# Fitting a Nanobody to a Winged Helix Domain

How does a binder grip a surface where greasy side chains alternate with hydroxyls, carboxylates and exposed backbone? Covering the nonpolar groups is generally favorable, but a polar group taken out of water needs a new hydrogen-bonding partner. That is the problem posed by this largely helical site on our target, a bacterial DprA winged helix domain-containing protein.

Target sequence: MLREFKIQKSKVKSESQKFANLSKDEMRIVRVLENESLQFDEIVRKLKIDSAKLGTILSFMEVKGLLKNSGGSYSLSN

Starting nanobody: QVQLVESGGGLVQAGGSLRLSCAASGSPISGSINGWYRQAPGKQRELVATILPDGGTLYADSVKGRFTISRDNAKNTVYLQMNSLKPEDTAVYYCRHFPSRGGRYRDYWGQGTQVTVSS

Folding the sequences together gives this model.
Amino acid sequence: MLREFKIQKSKVKSESQKFANLSKDEMRIVRVLENESLQFDEIVRKLKIDSAKLGTILSFMEVKGLLKNSGGSYSLSN
Amino acid sequence: QVQLVESGGGLVQAGGSLRLSCAASGSPISGSINGWYRQAPGKQRELVATILPDGGTLYADSVKGRFTISRDNAKNTVYLQMNSLKPEDTAVYYCRHFPSRGGRYRDYWGQGTQVTVSS
């Protein structure tokens, strides 16, 4: 159990380092996409964020390779 | 119903230029999110450029300084000017439209236009 916790903690830390320099809104997006893909409008509703602002942030994250838009569905990149 | 028709693709030598067009119908492009994506054989579709509701633009690093996205609201058409083309730019190019009004509140995609850059 202790070794498994250390392995999982190290894995989470590595993913956190990948996202370490993200803005507050970027981190909110990462969190809602952790275990699912979402459509643009679903992200708007979950985060209650202005759609124009969200479009800017998602486009920037796509360019950085942090997420992908597959036919209207956003997911984190591997 | 919303339709997007890409045109302007073709074969061009490295260093050349092409201008892609995406004519939209059934939904205004004014104030919307519009973009160009590309997919090379064996690769995933990737963002190339986007134009935002306020007119701001973003580009993938691989095309920055060479490609320019724009839109003509009167013609309801989005453009991608591609300069200094490289063989690595060879792909099917798709336009994306996310409406601000007209049509459903979802992404719409064109059928794609092939761009082939020979060395």

However plausible they look, all structures and binding effects here are computed, not measured. Numbering runs sequentially along each chain and follows no antibody scheme.

At the start, the nanobody's binding loops, CDR1 to CDR3, cover target residues including Phe40, Ala52, Thr56 and Phe60, while its framework reaches target Glu62 and Val63. Each round makes one or more substitutions in the parent, the best nanobody so far, and is judged against it.

## Round 1

Q: What happens when Ile33Thr brings a hydroxyl into CDR1?

A: It is predicted to improve binding. Ile33 lies against target Phe40 and Gly55, whereas Thr33 rests on target Ala52 and Thr56, hydrogen bonding to Thr56 and the Ala52 backbone. The nanobody shifts: its Thr50 gains a hydrogen bond to target Ser59, its Phe98 reaches target Gly55, and its Pro99 pairs backbone to backbone with target Ala52. Binder Tyr37, Pro53 and Asp107 lose some packing. A small polar side chain probably suits this spot because it satisfies the groups it covers. The variant becomes the parent.

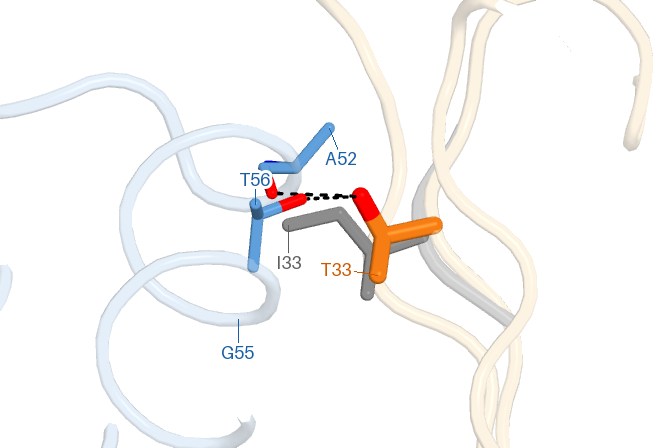
Ile33Thr near target Ala52, Gly55 and Thr56, with the old binder laid onto the new pose, the old side chain gray, the new one orange and target residues blue. Dashes in these pictures mark polar contacts in a single prediction; the description keeps to bonds found in a majority of the models.

## Round 2

Q: Does moving a methyl branch matter, as Leu52Ile does in CDR2?

A: Yes, the variant is superior by the score. Leu52 touches target Thr56 and Phe60, while Ile52 keeps only Thr56, so the contacts do not explain the gain. Ile52 joins Thr33 in the parent.

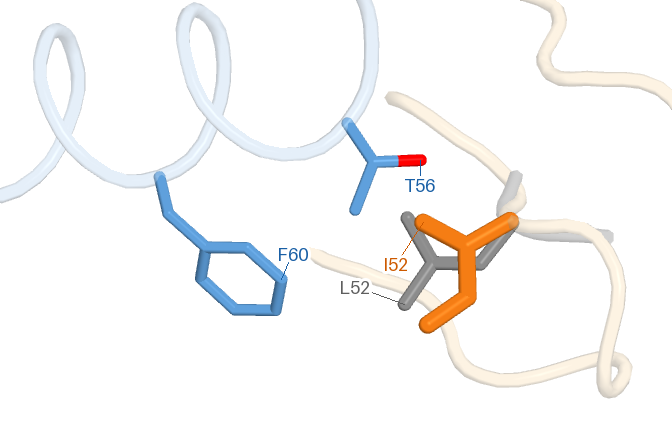
Leu52Ile beside target Thr56 and Phe60.

## Round 3

Q: How does an aromatic ring fare in CDR1, with Thr33Phe?

A: It is predicted to impair binding. Phe33 still covers target Gly55 and Thr56 but cannot make threonine's hydrogen bonds. The pose moves, separating binder Thr50 and Leu47 from target Ser59. New framework contacts with target Glu62 and Val63 apparently fail to compensate, and Thr33 stays.

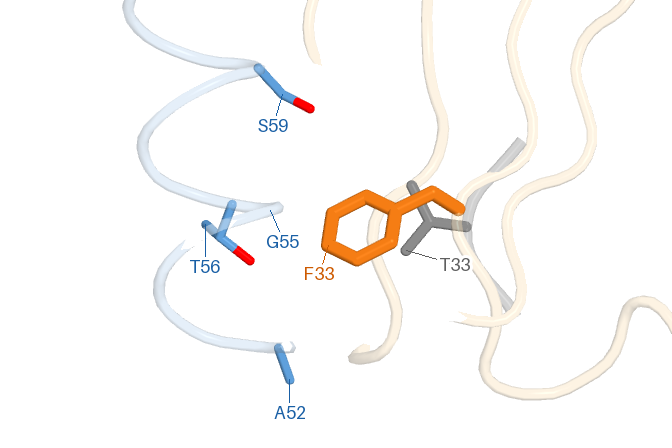
Thr33Phe with target Ala52, Gly55, Thr56 and Ser59, the old binder superimposed on the new pose.

## Round 4

Q: What does Pro99Val do in CDR3?

A: It is predicted to diminish binding sharply and is discarded. Pro99 shares a backbone hydrogen bond with target Ala52, while the valine variant cannot be placed reliably on the target. Proline's ring restricts the backbone and may hold the loop in the shape that this bond requires.

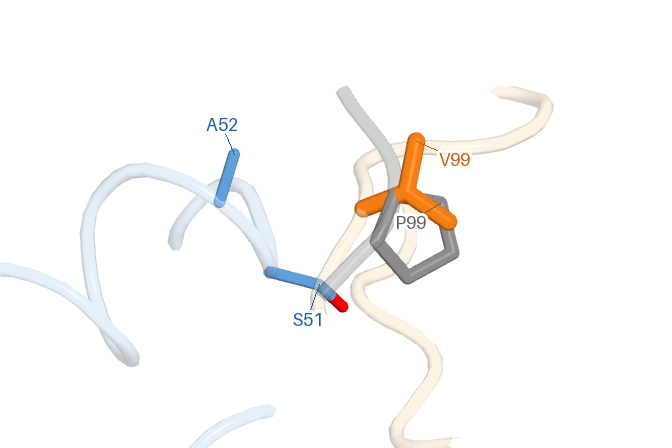
Pro99Val laid onto the parent's pose, near target Ser51 and Ala52.

## Round 5

Q: Further along CDR3, what comes of Gly102Ser?

A: The substitution is predicted to be tolerated, with essentially no change. Neither residue touches the target consistently. A backbone hydrogen bond from binder Arg106 to target Ser51 disappears at no evident cost. The parent keeps glycine.

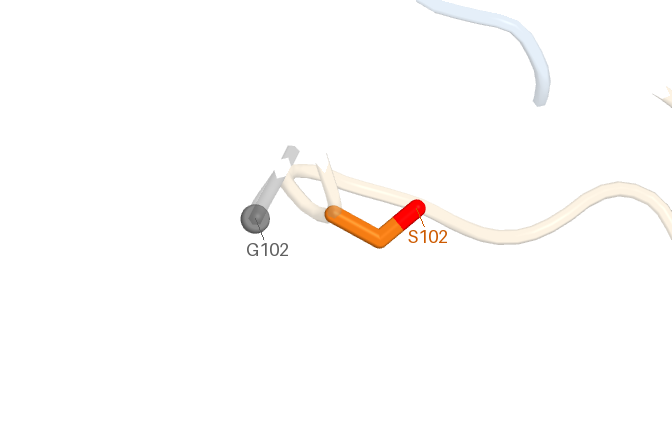
Gly102Ser, with no target residue close enough to draw.

## Round 6

Q: Suppose CDR3 gains a large nonpolar side chain through Ser100Phe. What follows?

A: The variant is expected to be a much weaker binder. Ser100 only grazes target Asp50 and Ala52, yet with phenylalanine no dependable pose emerges. Perhaps the ring crowds a place where the loop runs close to the target. Ser100 remains.

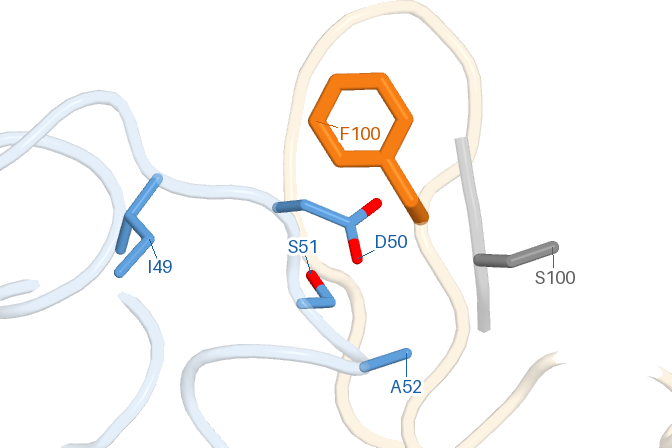
Ser100Phe placed on the parent's pose, with target Ile49, Asp50, Ser51 and Ala52.

## Round 7

Q: What about the combination Ile52Leu/Ser100Arg/Asp107Phe?

A: It is predicted to be severely damaging and is dropped. In the parent, Ile52 meets target Thr56, Ser100 brushes target Asp50 and Ala52, and Asp107 lies against target Phe40. The variant has no trustworthy placement. Bulk at binder position 100 is again a suspect, but no single substitution can be blamed.

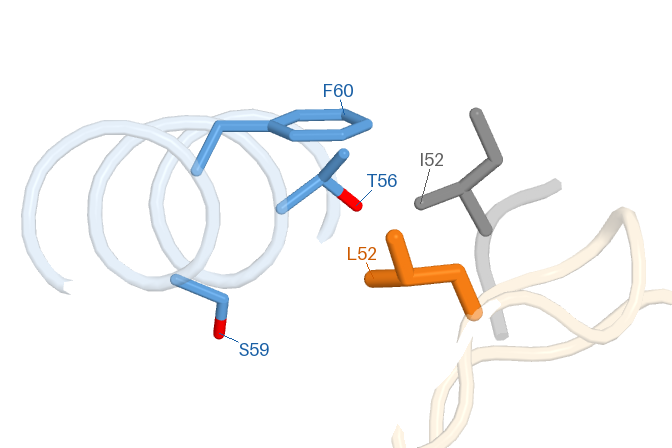
Ile52Leu with target Thr56, Ser59 and Phe60.

## Round 8

Q: What is the effect of removing a CDR1 hydroxyl with Ser32Ala?

A: Predicted binding is about the same. Either residue just skims target Ala52, suggesting that this hydroxyl contributes little. Binder Arg106 again loses its backbone bond to target Ser51, and the parent stands.

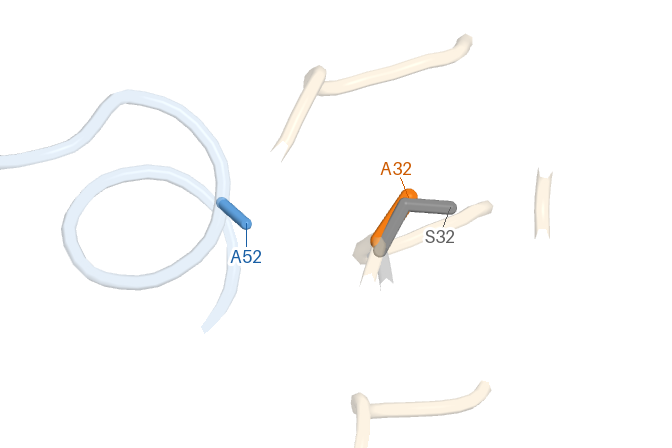
Ser32Ala next to target Ala52.

## Round 9

Q: One residue along, how does Thr33Leu compare?

A: It is far inferior by the score, so Thr33 is retained. Threonine nestles against target Ala52, Gly55 and Thr56, whereas the leucine variant finds no convincing pose. Losing the hydroxyl's hydrogen bonds probably matters. Isoleucine and phenylalanine also lack that group and still give poses, however, so leucine's shape may add to the penalty.

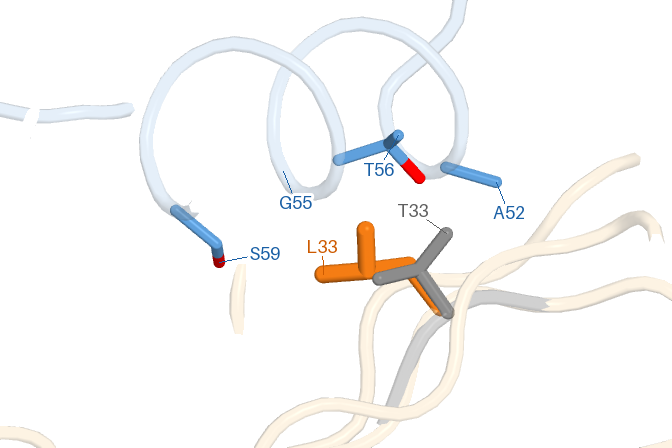
Thr33Leu overlaid on the parent's pose, with target Ala52, Gly55, Thr56 and Ser59.

## Round 10

Q: What results when Ile52Phe/Tyr105Asn/Arg106Ser alters CDR2 and CDR3 together?

A: The set is level with the parent by the score and is not adopted. Phe52 keeps target Thr56 and adds Phe60. Asn105 gives up tyrosine's contact with target Val44, while Ser106 settles against target Phe40, Asp41 and Val44 and preserves the backbone bond to Ser51. Binder Arg104 loses its own bond to that serine. Gains and losses may cancel.

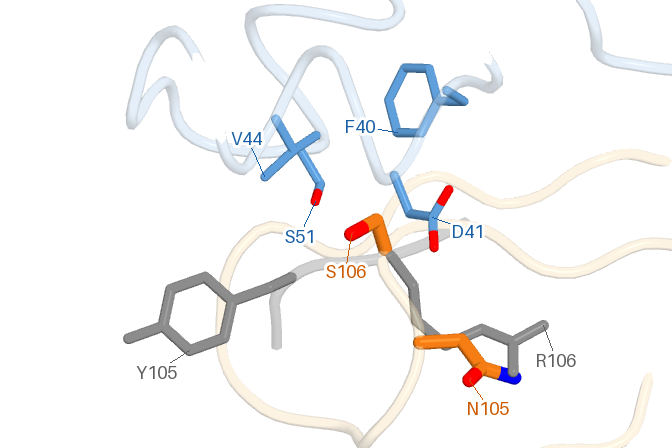
Arg106Ser and Tyr105Asn with target Phe40, Asp41, Val44 and Ser51.

## Round 11

Q: Phe98Tyr adds a hydroxyl to a CDR3 ring. With what result?

A: It is predicted to leave binding much as it was. Either ring sits on target Phe40 and Gly55, which suggests that the shared aromatic surface does the work. Binder Tyr37 gains a hydrogen bond to target Glu62 without apparent benefit. Phe98 stays.

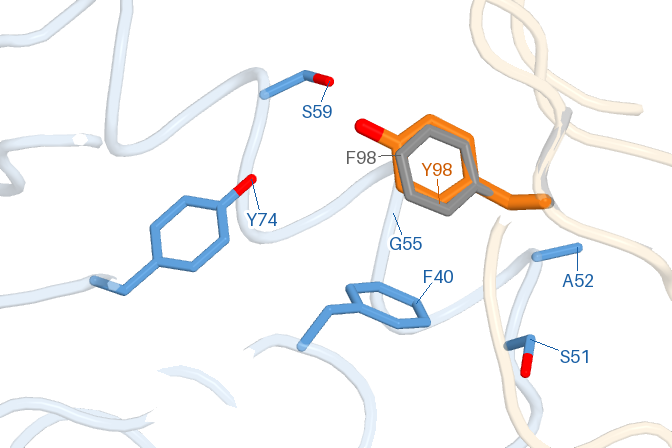
Phe98Tyr among target Phe40, Ser51, Ala52, Gly55, Ser59 and Tyr74.

## Round 12

Q: What does Arg106Ser do on its own?

A: The variant is expected to bind about as well as the parent. Serine keeps the bond to target Ser51, which uses the binder's backbone and so needs no arginine. It also hydrogen bonds to target Asp41, perhaps merely replacing water. The substitution is not carried forward.

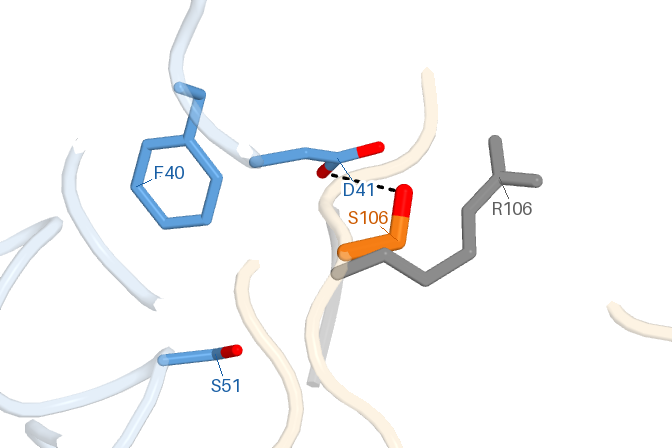
Arg106Ser near target Phe40, Asp41 and Ser51.

## Round 13

Q: How does CDR3 respond to Pro99Thr/Tyr105Asn/Arg106Trp?

A: The combination is predicted to impair binding greatly and is set aside. The parent's residues contact target Ala52, Val44 and Ser51, respectively, but the variant's position on the target is uncertain. The loss of proline echoes round 4, although tryptophan or asparagine could contribute.

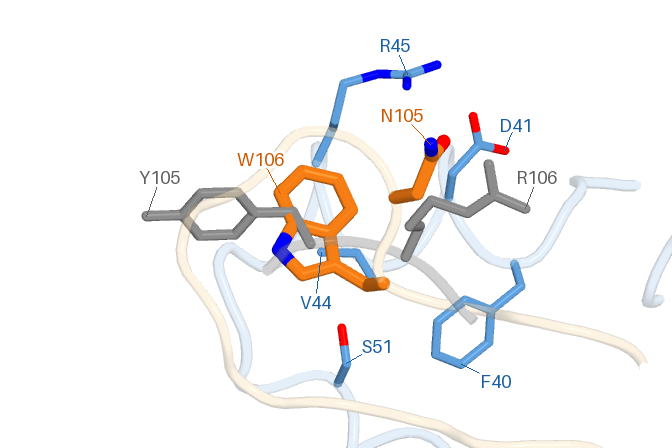
Arg106Trp and Tyr105Asn laid onto the parent's pose, with target Phe40, Asp41, Val44, Arg45 and Ser51.

## Round 14

Q: What if Leu58Arg puts a positive charge in CDR2?

A: A far weaker binder is expected. Leu58 spans target Ser59, Phe60 and Val63, whereas Arg58 touches only Phe60, and binder Thr50 loses its hydrogen bond to target Ser59. This mostly nonpolar patch probably offers little to a long, charged side chain. The parent is unchanged.

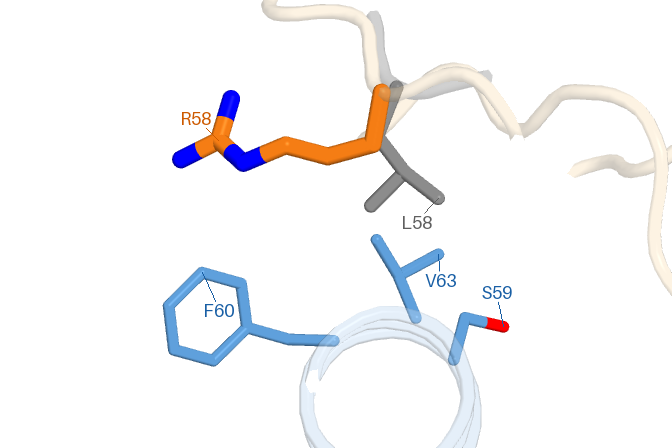
Leu58Arg beside target Ser59, Phe60 and Val63.

## Round 15

Q: Staying in CDR2, where does Ile52Tyr lead?

A: It is predicted to diminish binding markedly, and Ile52 is kept. Both residues lean on target Thr56, so the contacts leave the drop unexplained. Size alone is a doubtful cause, since phenylalanine is tolerated here in round 10. The hydroxyl may be poorly accommodated, or that round's other substitutions may mask a cost of the ring.

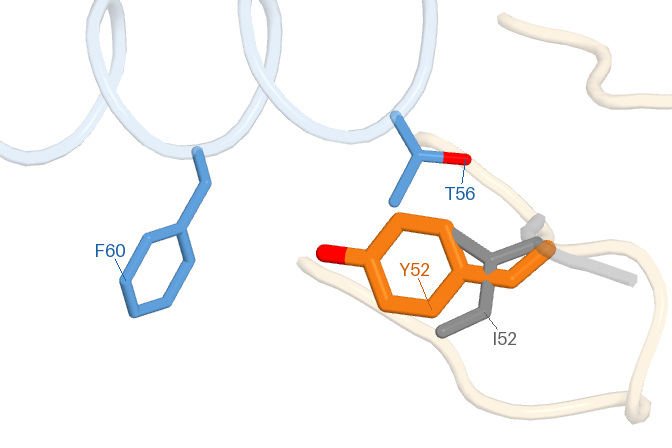
Ile52Tyr with target Thr56 and Phe60.

## Round 16

Q: What do the substitutions Leu58Ile/Arg101Lys/Gly102Ser do together?

A: They are predicted to boost binding, and all are carried forward. Ile58 covers target Ser59, Phe60 and Val63 as leucine does, and Lys101 preserves arginine's backbone bond to target Asp50. Ser102 makes no lasting contact, while binder Arg106 loses its bond to target Ser51. These contacts do not account for the gain. Gly102Ser alone is neutral in round 5, but no member of this set can be given the credit.

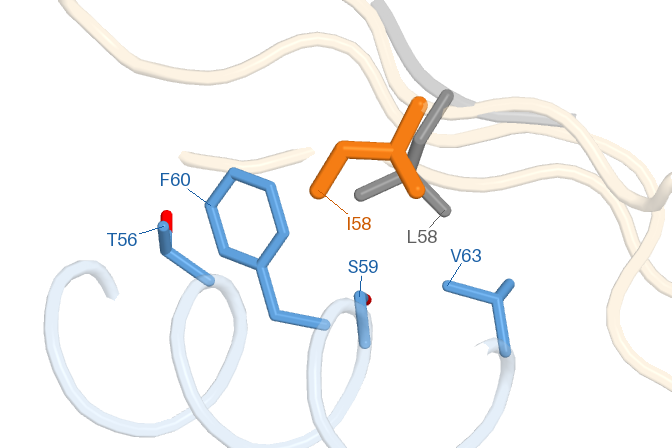
Leu58Ile with target Thr56, Ser59, Phe60 and Val63.

## What this target wants

The best design is the one from round 16. It carries Ile33Thr/Leu52Ile/Leu58Ile/Arg101Lys/Gly102Ser, has a confidently modelled interface, and is expected to be a much stronger binder than the starting nanobody.

Final sequence: QVQLVESGGGLVQAGGSLRLSCAASGSPISGSTNGWYRQAPGKQRELVATIIPDGGTIYADSVKGRFTISRDNAKNTVYLQMNSLKPEDTAVYYCRHFPSKSGRYRDYWGQGTQVTVSS

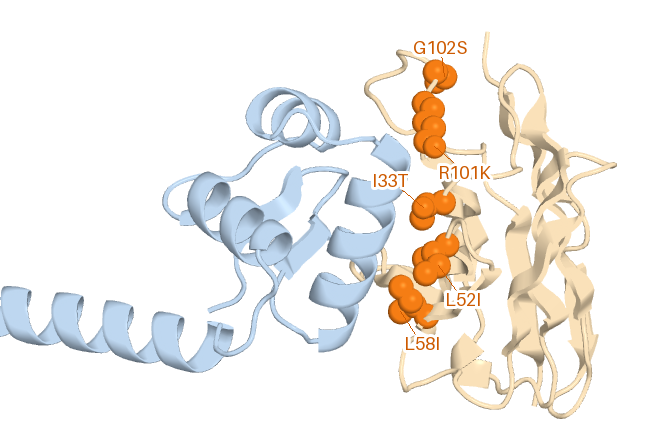
The whole final complex, with the target pale blue, the binder pale orange and side chains that differ from the start as orange spheres.

The predictions favor small hydroxyl-bearing side chains against the polar groups of the target helix: binder Thr33 for target Thr56 and the Ala52 backbone, supported by binder Thr50, never varied here, at target Ser59. Around these they favor nonpolar cover, with isoleucine at binder position 52 over target Thr56, a branched aliphatic residue at 58 over target Phe60 and Val63, and phenylalanine or tyrosine at 98 over target Phe40 and Gly55.

CDR3 holds target Asp50, Ser51 and Ala52 through the backbone of binder residues 101, 104 and 99, so its shape appears important. The predictions favor keeping proline at 99 and a small serine at 100, while binder positions 32, 102, 105 and 106 accept some variation. They argue against leucine or phenylalanine at 33, tyrosine at 52, arginine at 58 and bulk at 100.